# Fitting an antibody to Arabidopsis cyclin-dependent kinases regulatory subunit 2

A surface crowded with arginine, lysine, glutamate and glutamine is already well served by water, and a binder must replace the hydrogen bonds it displaces. That was the problem facing an antibody Fv at this site on cyclin-dependent kinases regulatory subunit 2 from Arabidopsis thaliana.

Target sequence: MGQIQYSDKYFDDTFEYRHVVLPPEVAKLLPKNRILSESEWRAIGVQQSRGWVHYAIHRPEPHIMLFRRPLNYQQEHQAQIAK

Starting antibody: VH: EVQLVQSGAEVKKPGASVKVSCKASGYTFTLLDFHWVRQAPGQGLEWIGGIDPEDSKAFYRRKFQGRVTMTADTSTSTVYMELSSLRSEDTAVYYCAREHPNTPDAYGYWGQGTLVTVSS VL: DVQVTQSPSSLSASVGDRVTITCRSSQSLLLDDGRYALSWYLHKPGKAPQLLIYEASNRESGVPDRFSGSGSGTDFTLTISSLQPEDFATYYCQQNLGYPSTFGQGTKVEIK

Predicted starting complex, target first:
């Protein structure tokens, strides 16, 4: 149980998705009922490429983090748009 | 320990194609993008494009669109870049690089480079 | 596309000198979470580039503390506080706000 586990990607018409399963020692670092910023979830040890957003809380199993990013995130101009 | 080992130097004629390989070791291959950067003689670094190795989804700088193809083989932990319709201006050292796992807007690991020479 | 421009293009210096290299971007490199998408690399002939500084001001692991980065918005600086023999190289800034990623034209630091 000591490793962060990463799902295969899954998709809808707009986004690609991944969920990440935290081991207990990492999961206790999660704030309750709060979406983490990129710097926050990287600080607890989640390692994945650019553009992933922690977009929802999976309340039945809060140690599972739900991530998505736009299907065309890597297109030439996407990351230049400030939010 | 992450290592990126590239294929050897190539000499090509104008109009030919070249395919450079980059084998990754010492890390999980699929979570971070790989990028290709070149340096022509007397010039600086130029980003060519990148690839998500999980699904081989590639993205290219506009000037290379139509001439470059990037692929990945997860069974061998290897990414490839193929450049077609070569011109003398494509003579350069070609580097593969991988995103840093904790700060992927930077490239933390680089291959040793592959010299591609295009001459008649 | 976001452009980055380095100054100077080259400089001559002696061991022990303080060296300052600037990088200017055509638009702000500020990300939504307050980080800057700006990196600095060292490159020697026949070697792979080496990451020195990420997110404008953070040193990569194993990089000596004589290297420091600073700046915000569009203006960034790499400083080498006391130049060492191994520091004679070409230095590049890189913006990664989005794709295409772009590098500065380079700053060659040569022995005087």
């Amino acid at each position: 149980m000591g490793q962060i586990q990463y799902s295969d990607k899954y998709f809808d018409d707009t986004f690609e998705y991944r969920h990440v399963v935290l081991p207990p020692e990492v999961a206790k670092l999660l704030p309750k009922n709060r979406i983490l910023s990129e710097s926050e979830w990287r600080a607890i040890g989640v390692q994945q490429s650019r553009g992933w957003v922690h977009y929802a809380i999976h309340r039945p199993e809060p140690h599972i983090m739900l991530f998505r990013r736009p299907l065309n995130y890597q297109q030439e101009h996407q990351a230049q748009i400030a939010k | 320990e992450v290592q990126l080992v590239q294929s050897g130097a190539e000499v090509k004629k104008p109009g030919a194609s070249v395919k450079v390989s980059c084998k990754a070791s010492g890390y999980t291959f699929t979570l971070l993008d790989f990028h290709w950067v070149r340096q022509a003689p007397g010039q600086g670094l130029e980003w060519i494009g990148g690839i998500d190795p999980e699904d081989s989804k590639a993205f290219y700088r506009r000037k290379f669109q139509g001439r470059v193809t990037m692929t990945a083989d997860t069974s061998t932990s290897t990414v490839y870049m193929e450049l077609s319709s070569l011109r003398s201006e494509d003579t350069a050292v070609y580097y593969c690089a991988r995103e840093h796992p904790n700060t992927p807007d930077a490239y933390g690991y680089w291959g040793q480079g592959t010299l591609v020479t295009v001459s008649s | 596309d976001v452009q980055v421009t380095q100054s100077p293009s080259s400089l001559s210096a002696s061991v022990g000198d303080r060296v300052t290299i600037t990088c200017r971007s055509s638009q702000s490199l500020l990300l939504d979470d307050g980080r800057y998408a700006l990196s600095w690399y060292l490159h020697k002939p026949g070697k792979a580039p080496q990451l020195l500084i990420y997110e404008a001001s953070n040193r990569e692991s194993g990089v000596p503390d004589r290297f420091s980065g600073s700046g915000s918005g569009t203006d960034f600086t790499l400083t080498i506080s006391s130049l060492q023999p191994e520091d004679f190289a070409t230095y590049y800034c890189q913006q990664n706000l989005g794709y295409p990623s772009t590098f500065g034209q380079g700053t060659k630091v040569e022995i005087k």

All structures and outcomes came from computational prediction of the interface, not from an assay. Numbering is sequential along each chain, and residues without a heavy-chain or light-chain label belong to the target. Each mutant was compared with its parent, the best design so far.

## 1. Heavy-chain Asp105

Carrying tyrosine in place of heavy-chain Asp105, the antibody was predicted to attach slightly more firmly. The aspartate had only grazed target Arg50, whereas the tyrosine lay against Arg50 and Glu38 and hydrogen-bonded to the latter. The ring's broader contact probably helped. This mutant became the parent.

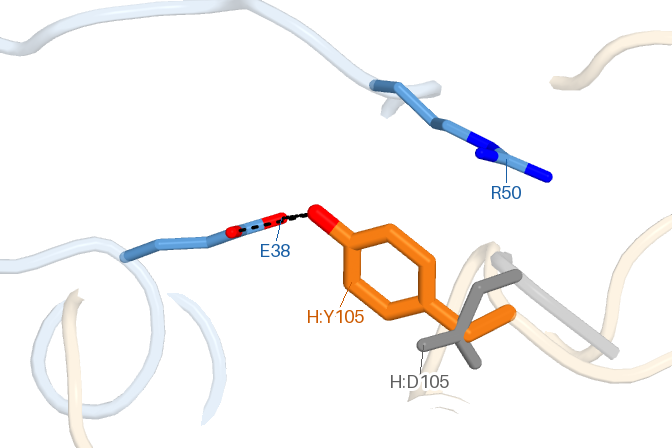
Tyrosine (orange) in place of heavy-chain Asp105 (gray), with target Glu38 and Arg50 (blue). Dashes in these pictures mark polar contacts in a single prediction; only those that persist from model to model count as bonds in the text.

## 2. Heavy-chain Lys57 and Asn102, light-chain Asp33

The antibody received isoleucine in place of heavy-chain Lys57, leucine in place of heavy-chain Asn102 and glutamate in place of light-chain Asp33. No net effect on predicted binding followed. Isoleucine traded a hydrogen bond to Asn72 for packing against Gln75, while leucine, like asparagine, only brushed Arg42. Glutamate hydrogen-bonded to Ser37 and Ser39 but exchanged one acidic neighbour, Glu38, for another, Glu40. The parent stayed.

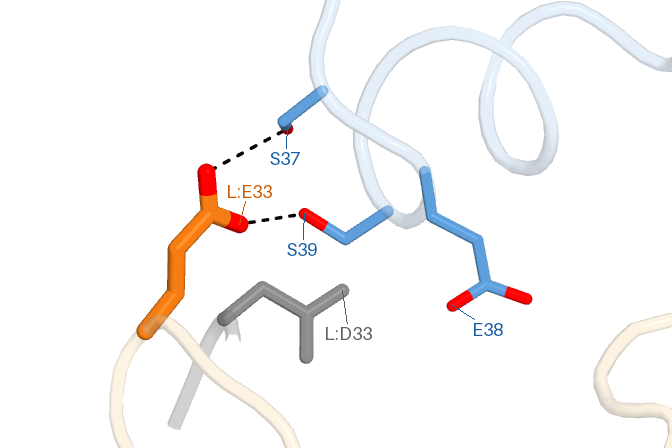
Glutamate in place of light-chain Asp33, with target Ser37, Glu38 and Ser39.

## 3. Heavy-chain Tyr105, light-chain Asp33 and Gly98

With phenylalanine in place of heavy-chain Tyr105, glutamate in place of light-chain Asp33 and leucine in place of light-chain Gly98, the mutant roughly matched the parent in predicted binding. Phenylalanine kept Arg50 but lost Glu38, glutamate found no lasting partner, and leucine reached Ala79 and Gln80. Gains and losses may have cancelled, and nothing was retained.

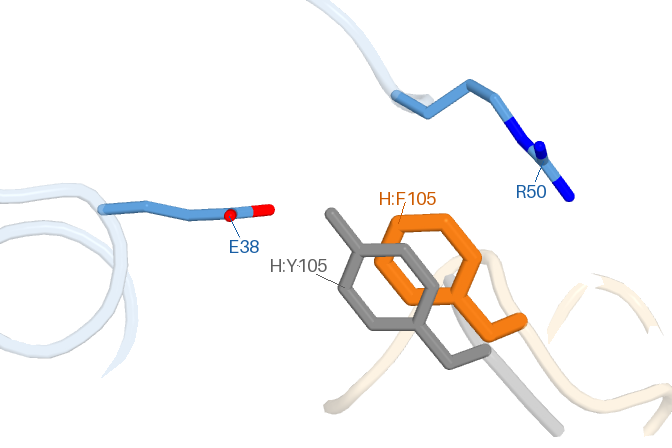
Phenylalanine in place of heavy-chain Tyr105, with target Glu38 and Arg50.

## 4. Heavy-chain Asn102, light-chain Asp33 and Leu97

Carrying leucine in place of heavy-chain Asn102, glutamate in place of light-chain Asp33 and tyrosine in place of light-chain Leu97, the antibody was expected to attach about as firmly. The new leucine skimmed Arg42, and glutamate reached Ser37 and Ser39 near Glu40. Tyrosine gave up packing against Ile81 for a marginal approach to Arg50. The parent was kept.

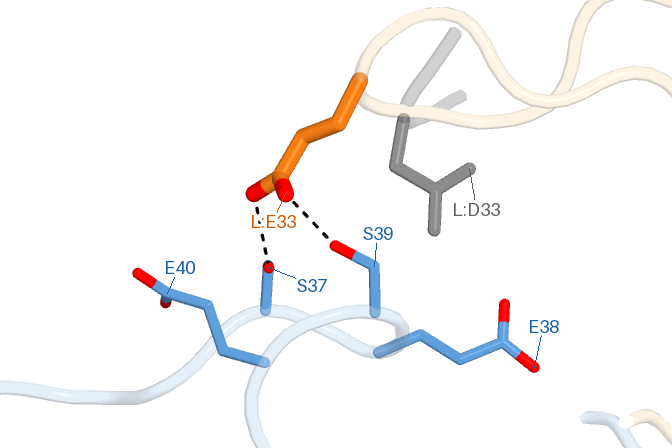
Glutamate in place of light-chain Asp33, with target Ser37, Glu38, Ser39 and Glu40.

## 5. Light-chain Asp33 and Asn96

The substitutions were glutamate in place of light-chain Asp33 and serine in place of light-chain Asn96. A slight enhancement of predicted binding followed. The aspartate had sat near Glu38 and bonded to the Ser39 backbone; glutamate made no persistent contact. Serine preserved asparagine's hydrogen bonds to Arg50, which gained backbone bonds with heavy-chain Pro104 and light-chain Leu97. The loops may have settled better around that arginine, though neither substitution was isolated. Both were carried forward.

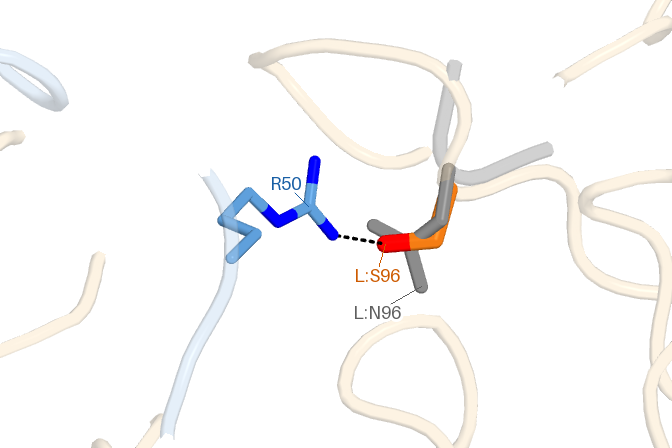
Serine in place of light-chain Asn96, with target Arg50.

## 6. Heavy-chain Leu31 and Asp55

With isoleucine in place of heavy-chain Leu31 and tryptophan in place of heavy-chain Asp55, the mutant was predicted to underperform the parent slightly. Isoleucine kept the Tyr6 and Ser49 contacts and added Gln47. Tryptophan reached Phe11 but surrendered a salt bridge to Lys9, possibly a poor exchange. Both were dropped.

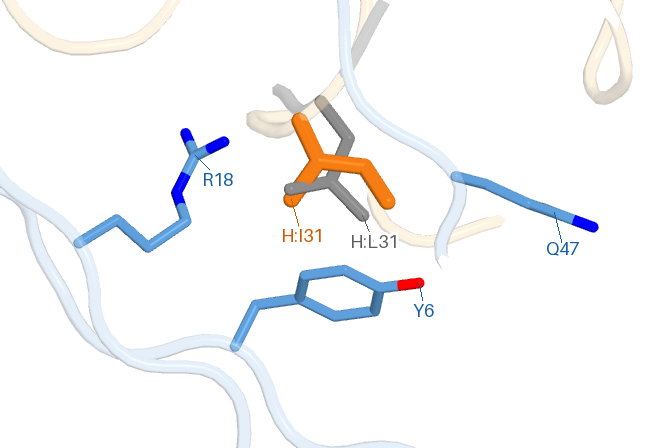
Isoleucine in place of heavy-chain Leu31, with target Tyr6, Arg18 and Gln47.

## 7. Heavy-chain Asp33 and Tyr105

Carrying alanine in place of heavy-chain Asp33 and tryptophan in place of heavy-chain Tyr105, the antibody was predicted to attach less firmly. Alanine could not reproduce the hydrogen bonds to Ser49 and Gln74. Tryptophan still covered Glu38 and Arg50 but lacked tyrosine's hydrogen bond. Either substitution could have been responsible, and neither was kept.

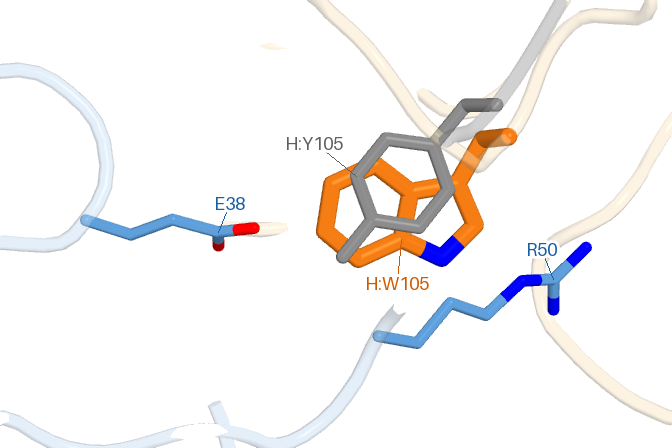
Tryptophan in place of heavy-chain Tyr105, with target Glu38 and Arg50.

## 8. Heavy-chain Lys57

The sole substitution was isoleucine in place of heavy-chain Lys57, with no net effect on computed binding. This CDR-H2 position exchanged its hydrogen bond to Asn72 for packing against Gln75, apparently an even trade. The parent stood.

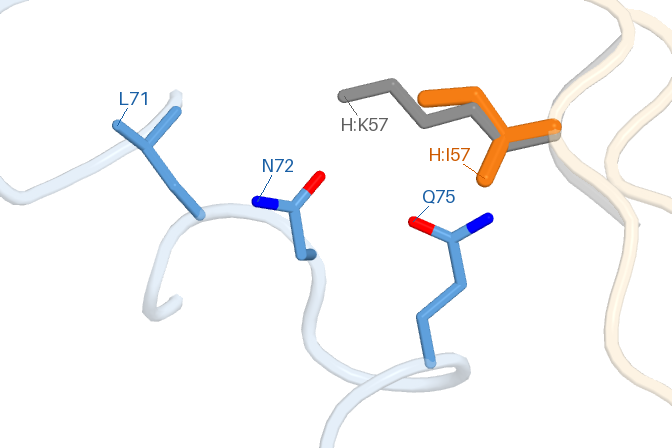
Isoleucine in place of heavy-chain Lys57, with target Leu71, Asn72 and Gln75.

## 9. Heavy-chain Asn102

With leucine in place of heavy-chain Asn102, the mutant roughly matched the parent in modelled binding. Both side chains scarcely reached Arg42 from CDR-H3. Heavy-chain Tyr105 also lost its hydrogen bond to Glu38, suggesting that bond was dispensable. The parent was unchanged.

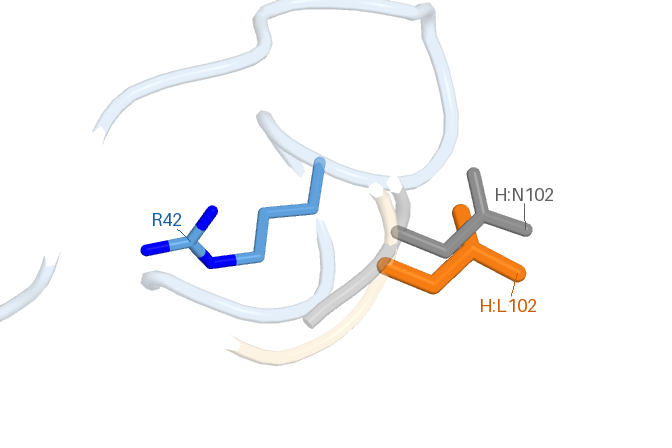
Leucine in place of heavy-chain Asn102, with target Arg42.

## 10. Heavy-chain Asp52 and Ala106

Carrying glutamate in place of heavy-chain Asp52 and glycine in place of heavy-chain Ala106, the antibody was expected to attach with similar firmness. The longer acid kept the Arg69 salt bridge and met Gln74, but lost Lys9 and approached negatively charged Glu16. Neither alanine nor glycine engaged the target consistently. The parent remained.

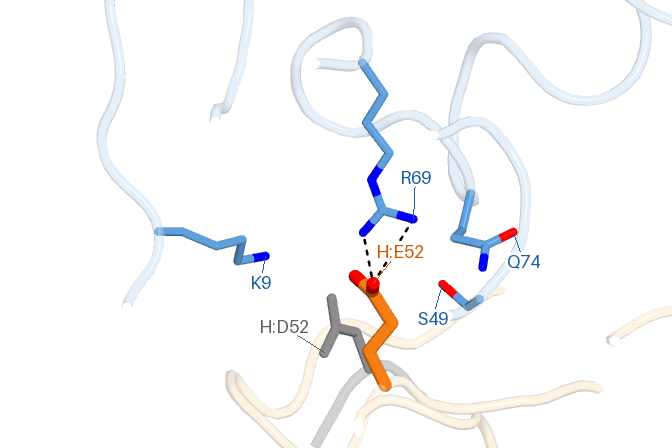
Glutamate in place of heavy-chain Asp52, with target Lys9, Ser49, Arg69 and Gln74.

## 11. Light-chain Tyr99

The antibody received serine in place of light-chain Tyr99. Slight impairment of predicted binding followed. From CDR-L3, tyrosine had hydrogen-bonded to Arg50 and rested against Arg50, Gln74 and Gln78. Serine contacted only His77, and neighbouring light-chain residues also lost hydrogen bonds to Arg50. It was probably too small to span this patch and was discarded.

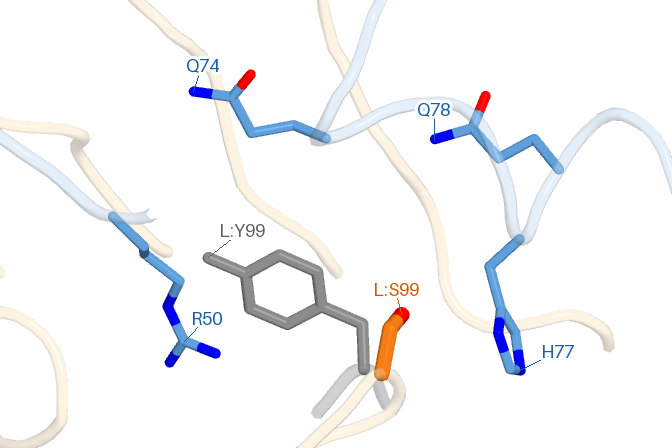
Serine in place of light-chain Tyr99, with target Arg50, Gln74, His77 and Gln78.

## 12. Heavy-chain Glu54, light-chain Tyr99

With glycine in place of heavy-chain Glu54 and glutamine in place of light-chain Tyr99, the mutant was predicted to underperform the parent. Glycine forfeited the Arg18 salt bridge and the contacts with Lys9. Glutamine still reached Gln74 and Gln78 but not Arg50. Both losses plausibly mattered, although their shares could not be separated. The parent was retained.

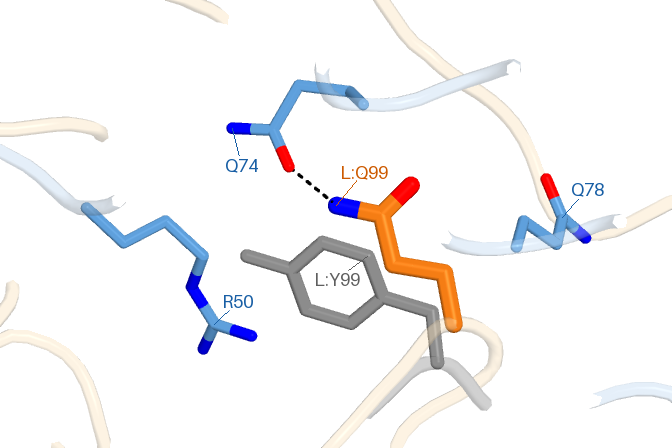
Glutamine in place of light-chain Tyr99, with target Arg50, Gln74 and Gln78.

## 13. Heavy-chain Asp33 and Asp52, light-chain Ser96

Carrying asparagine in place of heavy-chain Asp33, glutamate in place of heavy-chain Asp52 and asparagine in place of light-chain Ser96, the antibody was predicted to attach about as firmly. The heavy-chain asparagine kept Ser49 but lost Gln74, glutamate bridged Lys9 and Arg69, and the restored light-chain asparagine bonded to Arg50. Preserving most polar partners probably explained the tolerance. None was adopted.

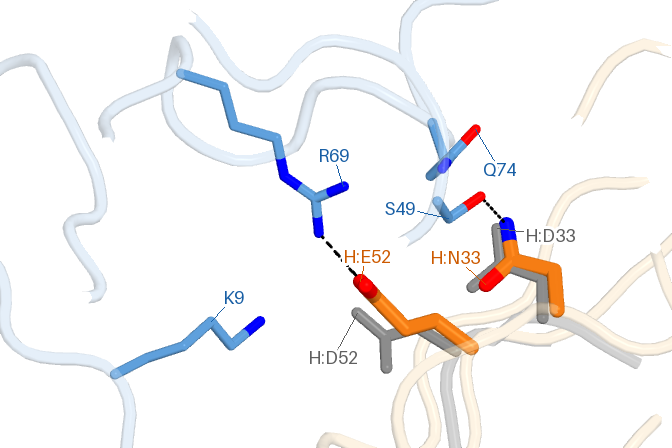
Glutamate in place of heavy-chain Asp52 and asparagine in place of heavy-chain Asp33, with target Lys9, Ser49, Arg69 and Gln74.

## 14. Heavy-chain Lys57 and Asn102, light-chain Gly98

The antibody received isoleucine in place of heavy-chain Lys57, leucine in place of heavy-chain Asn102 and glutamate in place of light-chain Gly98. A large enhancement of predicted binding followed. Isoleucine gave up Asn72 to lie against both Gln74 and Gln75, and leucine now packed against Arg42. Heavy-chain Asp52 gained Gln74 but lost Lys9. Glycine had grazed Arg50 and Ile81; glutamate had no stable target contact.

The methylene groups of glutamine and arginine can suit aliphatic partners, but these contacts did not explain so large a gain. Both heavy-chain substitutions had been neutral alone, and this glutamate was never tested separately, so the credit belonged to the combination. All three were kept.

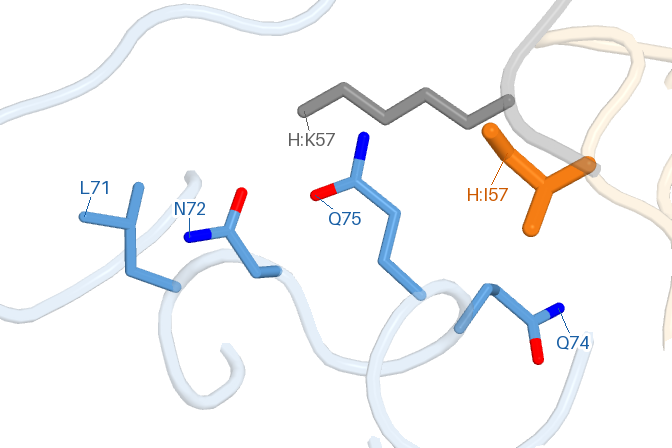
Isoleucine in place of heavy-chain Lys57, with target Leu71, Asn72, Gln74 and Gln75.

## The resulting design

Mutant 14 was the best overall, with far better predicted binding than the starting antibody. It carried heavy-chain Ile57, Leu102 and Tyr105, and light-chain Glu33, Ser96 and Glu98.

Final antibody: VH: EVQLVQSGAEVKKPGASVKVSCKASGYTFTLLDFHWVRQAPGQGLEWIGGIDPEDSIAFYRRKFQGRVTMTADTSTSTVYMELSSLRSEDTAVYYCAREHPLTPYAYGYWGQGTLVTVSS VL: DVQVTQSPSSLSASVGDRVTITCRSSQSLLLDEGRYALSWYLHKPGKAPQLLIYEASNRESGVPDRFSGSGSGTDFTLTISSLQPEDFATYYCQQSLEYPSTFGQGTKVEIK

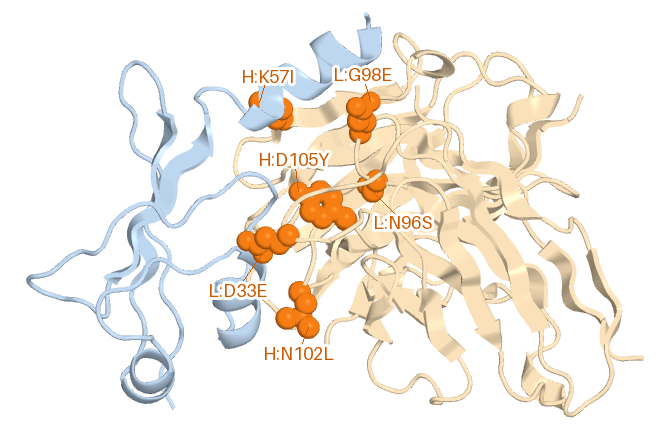
The final complex, with the target pale blue, the antibody pale orange and the substituted side chains as orange spheres.

The predictions favored surrounding target Arg50 with an aromatic ring at heavy-chain 105, tyrosine at light-chain 99 and a small hydrogen-bonding residue at light-chain 96. They favored keeping acids at heavy-chain 52, 54 and 55, facing Arg69, Arg18 and Lys9, and a polar side chain at heavy-chain 33 near Ser49 and Gln74. Aliphatic residues at heavy-chain 57 and 102 were favored only in the mutant that also carried light-chain Glu98.

The predictions argued against shrinking light-chain Tyr99. Less certainly, because those substitutions came in pairs, they also argued against replacing the acids at heavy-chain 33, 54 or 55 with residues unable to maintain their hydrogen bonds or salt bridges.